An arginine in a surface loop stands out at this site on a beta/gamma crystallin from Sphingomonadales: both a strand and a helix of the 64-residue starting minibinder converge on it. Every structure and binding outcome described here is computed rather than measured.

Target sequence: MALTIAALAGIATVTGPAVAKERLTGEQQLEKMLEGRVAGKPQSCISRFQQDNMKMIDGTALVYGRGKTLWVNVPTNPDSLDDSDILVTRQFGGQLCRMDMVNTVDRMNGFYTGNVFLSEFVPYTRTN

Starting binder sequence: QPERVIHSHRGQIIVVTLSPELRALLKKKGMQAFYREIARYFRENPEGVDSDDFQRKLERFLRQ

Here is the predicted structure of the unmutated complex.
């Protein structure tokens, strides 16, 4: 494993038999999403075409793309990732890069709630 | 070159394309007004969003 994912199997000791599937931590959700993929060389930027899809894993990471390759960005302040917020990314020239700021906006009132600062993008490519 | 502003909420994505004209209108209205319009749109369309539909509504709003 190219990443030292500290999402320990030991967390699973809090299993609840009444829940159809255990609640996954953000790290576990990321691990499941990246299953069957191999990490590539980190890159400072992703292009417009690499950004065509984005999913947030609350408190954990942003995952770009939807095909053979996914690009994972764990912002410098991942705790600011709030699933209830609207993320607003401004794009000039078609690139999104490390240290770029993504604004967060409250879904109910539209007020600016903060930002996250992007780190490097790690591509994860399906081996098949 | 047109600016793209990408708004995402729980896996739904709205892309707004801002021509120089629309950017100027947006500057006059202010970013807070824009944020209120996008937040309203996500709230009013919980089953699904449509970037072209929002773009038309936004353009109408900015030109009033």
């Amino acid at each position: 494993m190219a990443l030292t994912i500290a999402a320990l199997a030991g967390i699973a000791t809090v299993t609840g038999p009444a829940v159809a599937k255990e609640r996954l931590t953000g790290e576990q959700q990321l691990e499941k999403m990246l299953e069957g993929r191999v990490a590539g060389k980190p890159q400072s930027c992703i292009s417009r075409f690499q950004q065509d899809n984005m999913k947030m894993i609350d408190g954990t990471a942003l995952v770009y793309g939807r095909g053979k390759t996914l690009w994972v960005n764990v912002p410098t302040n991942p705790d600011s990732l709030d699933d209830s917020d609207i993320l607003v990314t401004r794009q000039f020239g078609g690139q999104l890069c490390r240290m770029d700021m993504v604004n967060t906006v409250d879904r109910m009132n539209g007020f600016y709630t903060g930002n996250v600062f992007l780190s490097e993008f790690v591509p994860y490519t399906r081996t098949n | 070159q047109p600016e793209r502003v990408i708004h995402s909420h729980r896996g739904q994505i709205i892309v707004v394309t801002l021509s120089p004209e629309l950017r100027a209108l947006l500057k006059k209205k202010g970013m807070q007004a824009f944020y209120r319009e996008i937040a309203r749109y996500f709230r009013e369309n919980p089953e699904g969003v449509d970037s072209d539909d929002f773009q038309r509504k936004l353009e109408r709003f900015l030109r009033q």

That arginine is target R107. Nearby, the binder's first strand pairs with a target strand, with binder R4, I6 and S8 forming backbone hydrogen bonds to target Q91, T89 and L87. The binder's second helix places Y35 against target V88 and V105, F42 against target I86, and A39 and R43 against target R107. Each round modifies the parent, meaning the best design so far.

## Round 1: E3P and Y35Q

With E3P in the first strand and Y35Q in the second helix, the binder is predicted to bind far worse. In the parent, E3 forms a salt bridge with target R90 and touches F92, while Y35 covers target V88, V105 and G110 and hydrogen-bonds to N103. The substitutions remove a charge and an aromatic ring, and the variant cannot be placed reliably on the target. This round does not separate their effects.

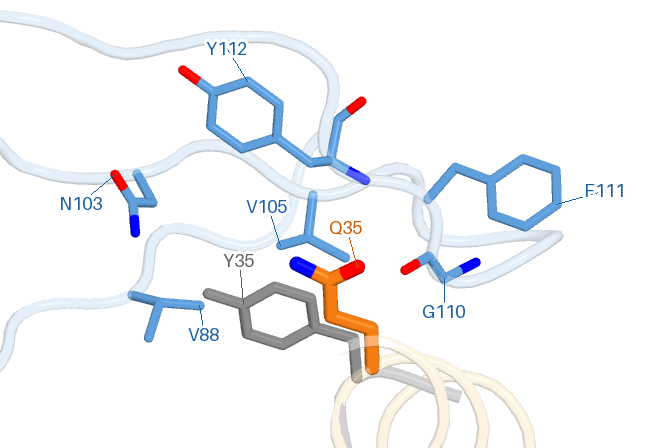
Y35Q, overlaid on the parent's pose, with the old side chain gray, the new one orange and target residues including V88, N103 and V105 blue. Only one of the repeated predictions is pictured each time, with dashes for its possible hydrogen bonds; a bond that most other predictions lack is treated as absent in the text.

## Round 2: E3P

E3P alone also underperforms by a wide margin in silico, again without a dependable pose. Proline cannot replace the glutamate's salt bridge to target R90, and its constrained backbone suits a strand poorly. Either effect could explain why this substitution is damaging by itself. The cost of Y35Q remains unknown.

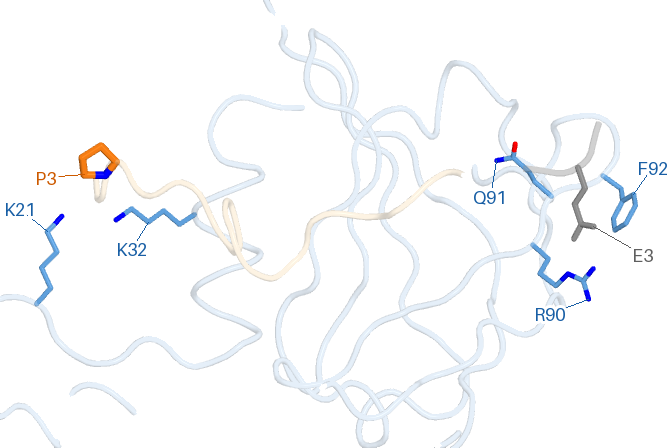
E3P, overlaid on the parent's pose, near target R90, Q91 and F92.

## Round 3: S8P

S8P, further along the first strand, is expected to reduce affinity. The parent's serine shares a backbone hydrogen bond with target L87, whereas proline makes no consistent contact and the binder adopts a different pose. Proline lacks an amide hydrogen and probably interrupts the pairing between the strands.

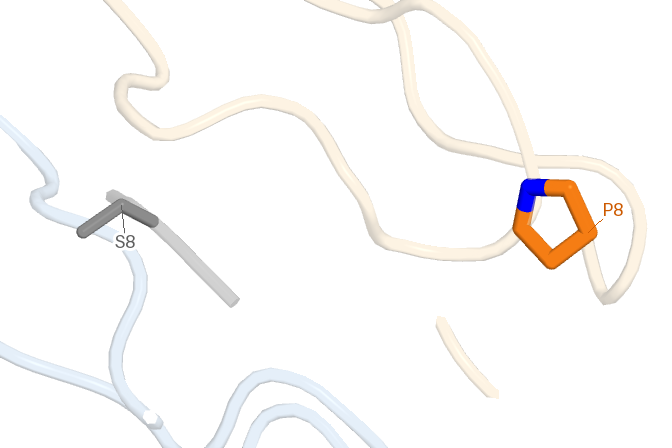
S8P, with the parent overlaid on the new pose and no target residue near enough to show.

## Round 4: R43Q

R43Q in the second helix leaves predicted binding essentially unchanged and is not kept. Glutamine preserves the hydrogen bonds to the backbone of target R107 and M108 and still rests against M108, although it no longer lies along R107. A neutral hydrogen-bond donor therefore seems sufficient here.

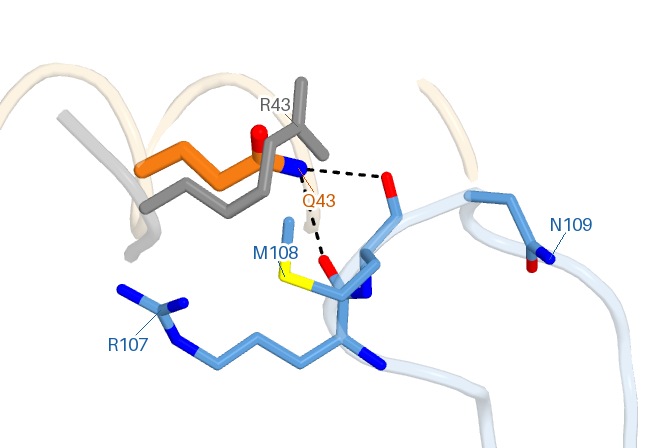
R43Q beside target R107, M108 and N109.

## Round 5: H9Y and A39W

Combining H9Y in the first strand with A39W in the second helix gives a binder predicted to bind worse. Binder H9 hydrogen-bonds to target R107 and to the backbone of S84 and D85; tyrosine stays in the same region but makes none of these bonds. Tryptophan reaches beyond alanine's contact with target R107 to I86 and M108 through G110, and bonds to the R107 backbone. Meanwhile, binder R43 loses its hold on R107, and binder Y35 exchanges target G110 for Y112. The added surface apparently fails to offset the lost polar contacts, though neither substitution is isolated.

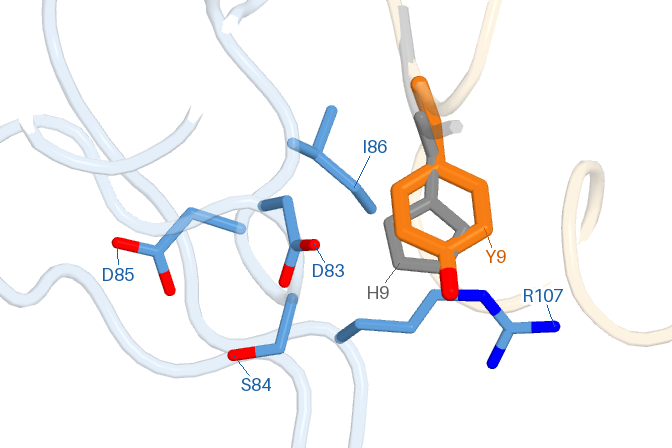
H9Y among target S84, D85, I86 and R107.

## Round 6: I6E and R10G

The pair I6E and R10G underperforms in silico. Binder position 6 keeps its backbone hydrogen bond to target T89, but glycine in the loop after the first strand gives up R10's salt bridge to target D83. Binder R4 also loses a hydrogen bond to target Q91. The missing charge pair, a more flexible loop and glutamate's weaker preference for strands are all plausible contributors.

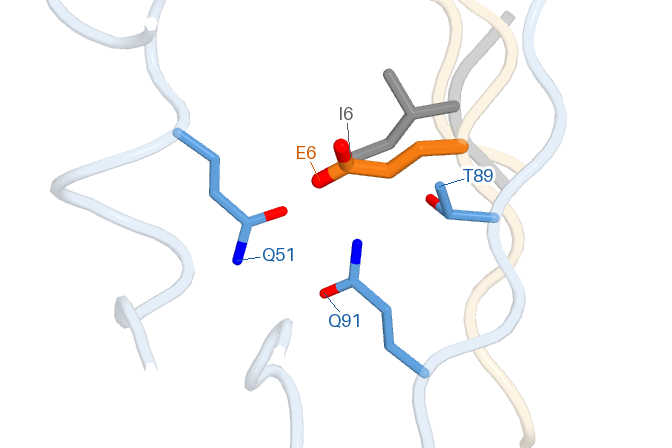
I6E near target Q51, T89 and Q91.

## Round 7: A39V

A39V is expected to reduce affinity sharply. Valine retains alanine's contact with target R107 and adds M108 and G110, yet binder H9 loses its hydrogen bonds to target D85 and R107 and its packing against S84. A branched side chain, less suited to a helix, may disturb how the binder sits around R107. Size alone is an incomplete explanation, since the earlier variant containing tryptophan suffers less.

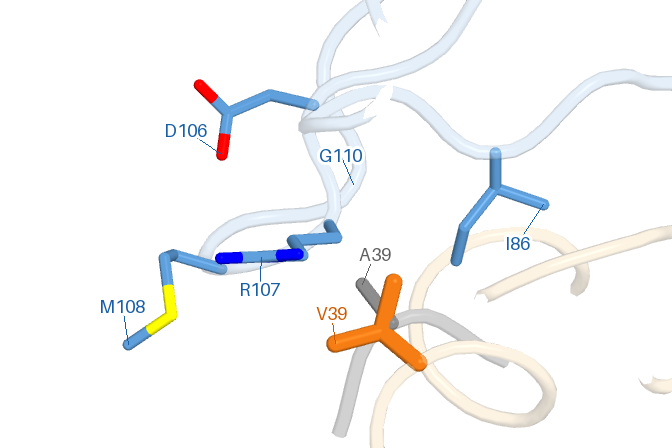
A39V facing target I86, R107, M108 and G110.

## Round 8: S8Y

The S8Y variant is predicted to bind better and becomes the parent. In place of serine's backbone bond to target L87, tyrosine lies against target I86 and R107 and hydrogen-bonds to the latter. The pose shifts: binder E3 leaves target R90 and F92 for a salt bridge with R48 and a backbone bond with Q91, while binder P2 takes over at F92. Binder R4 also moves away from the like charge of target R48. An aromatic ring with a hydroxyl suits the mixed nonpolar and polar patch, but the gain may owe as much to the repositioned strand.

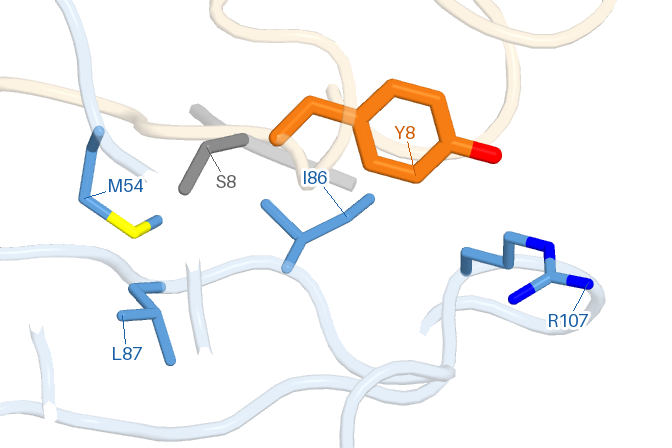
S8Y with target M54, I86, L87 and R107.

## Round 9: I38K

I38K in the second helix underperforms severely in silico. The parent's isoleucine makes a hydrophobic contact with target I86, and with lysine no reliable binding arrangement emerges. A charge is probably poorly tolerated against this nonpolar surface, and it may also unsettle the binder's own packing.

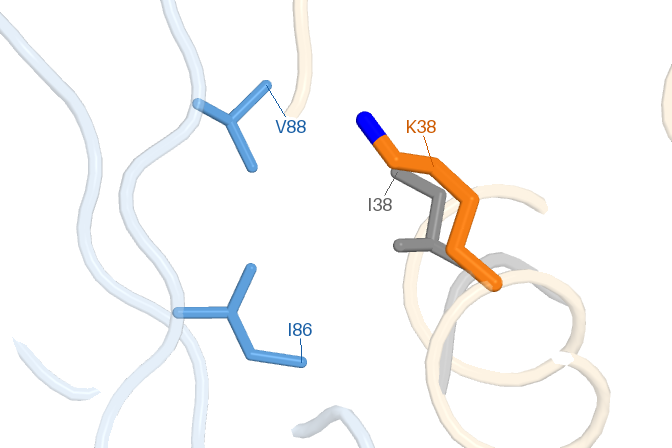
I38K near target I86 and V88.

## Round 10: V15T

Predicted affinity holds steady with V15T in the second strand, and the parent is retained. Valine touches target R48, whereas the similarly shaped but more polar threonine has no persistent partner. That contact appears to contribute little.

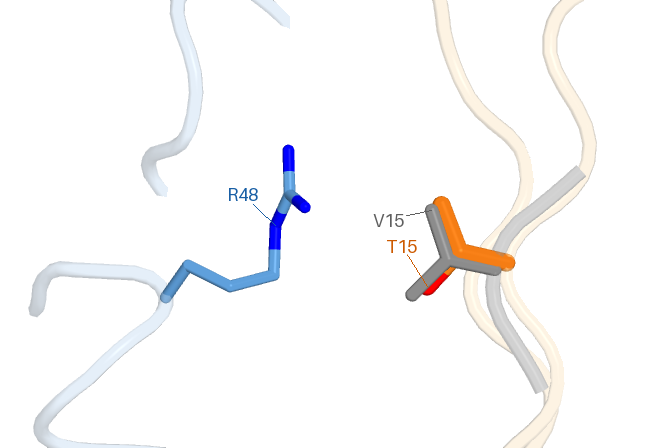
V15T beside target R48.

## Round 11: Q1I and H9N

Together, Q1I and H9N are expected to enhance affinity, and both are carried forward. In the parent's shifted pose, H9 only leans on target R107. Asparagine instead hydrogen-bonds to the backbone of target M56 and D83 and nestles against M56, while binder H7 gains a bond to the backbone of target Q51. Neither residue at the binder's N-terminus engages the target consistently. The compact amide at position 9 is thus the likelier source of the gain, although it is not tested alone.

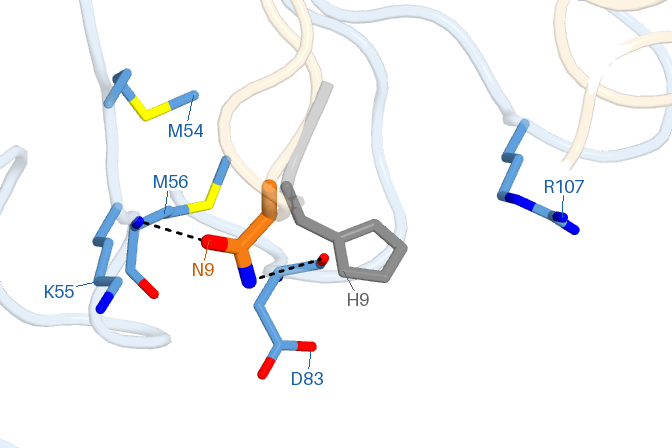
H9N among target M54, M56, D83 and R107.

## Round 12: I6M and H7R

The adjacent first-strand substitutions I6M and H7R yield a binder predicted to bind much worse. In the parent, I6 contacts target V88, and H7 touches target M54 while bonding to the backbones of Q51 and L87. Methionine finds no stable partner, and arginine merely grazes target D52. As the pose shifts, binder P2 and E3 lose their contacts with target F92, R48 and Q91. New contacts, including a salt bridge from binder D52 to target R48, apparently cannot compensate for the disrupted strand pairing.

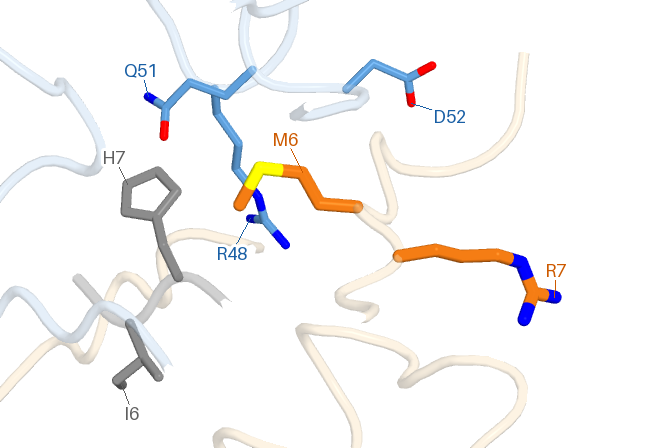
H7R and I6M near target R48, Q51 and D52, with the parent overlaid on the new pose.

## Round 13: Y8R and V15L

A large drop in affinity is expected from Y8R with V15L. Binder Y8 lies against target D85, I86 and R107 and hydrogen-bonds to R107, but arginine only brushes target M54 and I86. Leucine preserves position 15's contact with target R48. Binder H7 trades its hydrogen bond to target Q51 for one to Y64, and binder I6 leaves target V88. Y8R is the more plausible cause, since it removes the ring and introduces a positive charge near target R107, but V15L cannot be excluded.

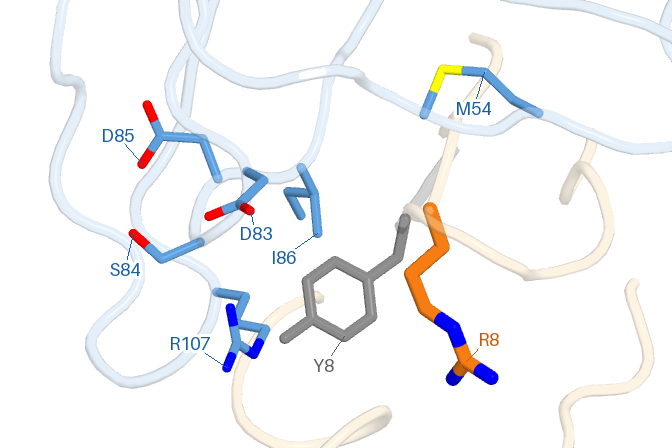
Y8R with target M54, D85, I86 and R107.

## Round 14: H7A and P46A

H7A with the loop substitution P46A performs on a par with the parent in silico, and neither is kept. Alanine at position 7 gives up histidine's contacts with target Q51, M54 and L87 for glancing ones along I86 to V88, while binder A46 just reaches target R107. The pose shifts, with binder E3 losing its salt bridge to target R48 and binder R4 gaining one to target D52. These changes may roughly cancel, suggesting that histidine is dispensable.

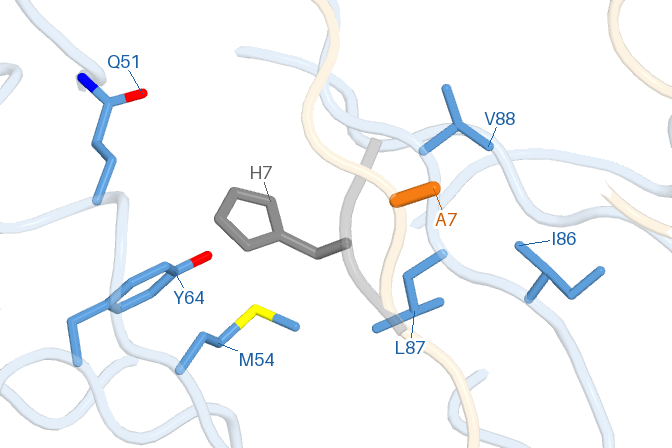
H7A near target Q51, M54, L87 and V88.

## Round 15: H7L and R23A

The variant carrying H7L and R23A outperforms the parent in silico and replaces it. Leucine exchanges histidine's contacts with target Q51, M54 and L87 for a hydrophobic one with V88. Position 23, in the first helix, has no lasting target contact before or after. The strand shifts back toward its starting arrangement, with binder E3 returning to target R90 and F92, and binder R4 regaining its backbone bond to target Q91. Leucine's fit against V88 may favor this alignment, although an indirect contribution from R23A is possible.

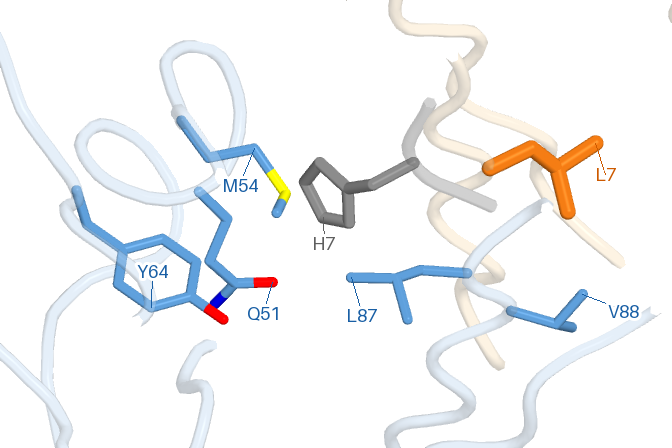
H7L beside target Q51, M54, L87 and V88.

## Round 16: I38H and F42W

With I38H and F42W in the second helix, the binder is predicted to bind far worse, so the parent stands. Both original side chains press against target I86. Histidine maintains that contact with a more polar ring, while tryptophan loses it. Binder N9 also loses its bonds to the backbone of target S84 and D85, and binder V5 leaves target R90, despite some new packing along the strand. The surface around I86 seems sensitive to polarity or shape, though the two substitutions cannot be told apart here.

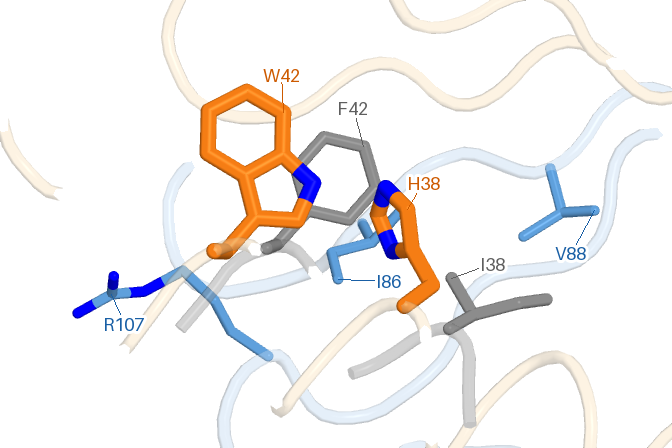
I38H and F42W near target I86, V88 and R107.

## What the predictions favor

The best design is that of round 15, which carries Q1I, H7L, S8Y, H9N and R23A. It is predicted to bind far better than the starting binder, and its interface is modelled with confidence.

Final binder sequence: IPERVILYNRGQIIVVTLSPELAALLKKKGMQAFYREIARYFRENPEGVDSDDFQRKLERFLRQ

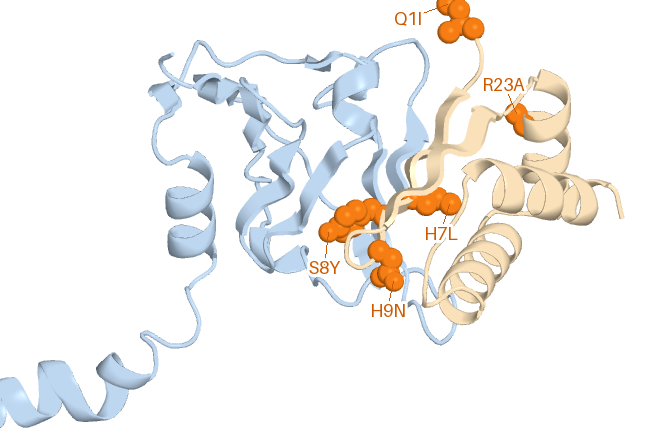
The final complex, with the target pale blue, the binder pale orange and the side chains that differ from the start as orange spheres.

The predictions favor a first strand whose backbone pairs with target Q91, T89 and L87 through binder positions 4, 6 and 8. Along it, they favor glutamate at position 3 for target R90, leucine at 7 for target V88, tyrosine at 8 and a compact hydrogen-bonding residue at 9. The preferences at 7 and 9 are inferred from paired substitutions. Partners also depend on the pose: in the final model, binder Y8 lies against target M54, K55, M56 and L87, and binder N9 bonds to target R107 and the backbone of S84 and D85.

On the second helix, the favored design keeps hydrophobic I38 and F42 against target I86, aromatic Y35 over target V88 and V105, and small A39 beside target R107. Either arginine or glutamine at position 43 can bond to the target backbone. The predictions disfavor proline in the pairing strand, lysine at 38 and valine at 39. Less directly, they also argue against arginine at 7 or 8 and bulkier rings at 9 or 42.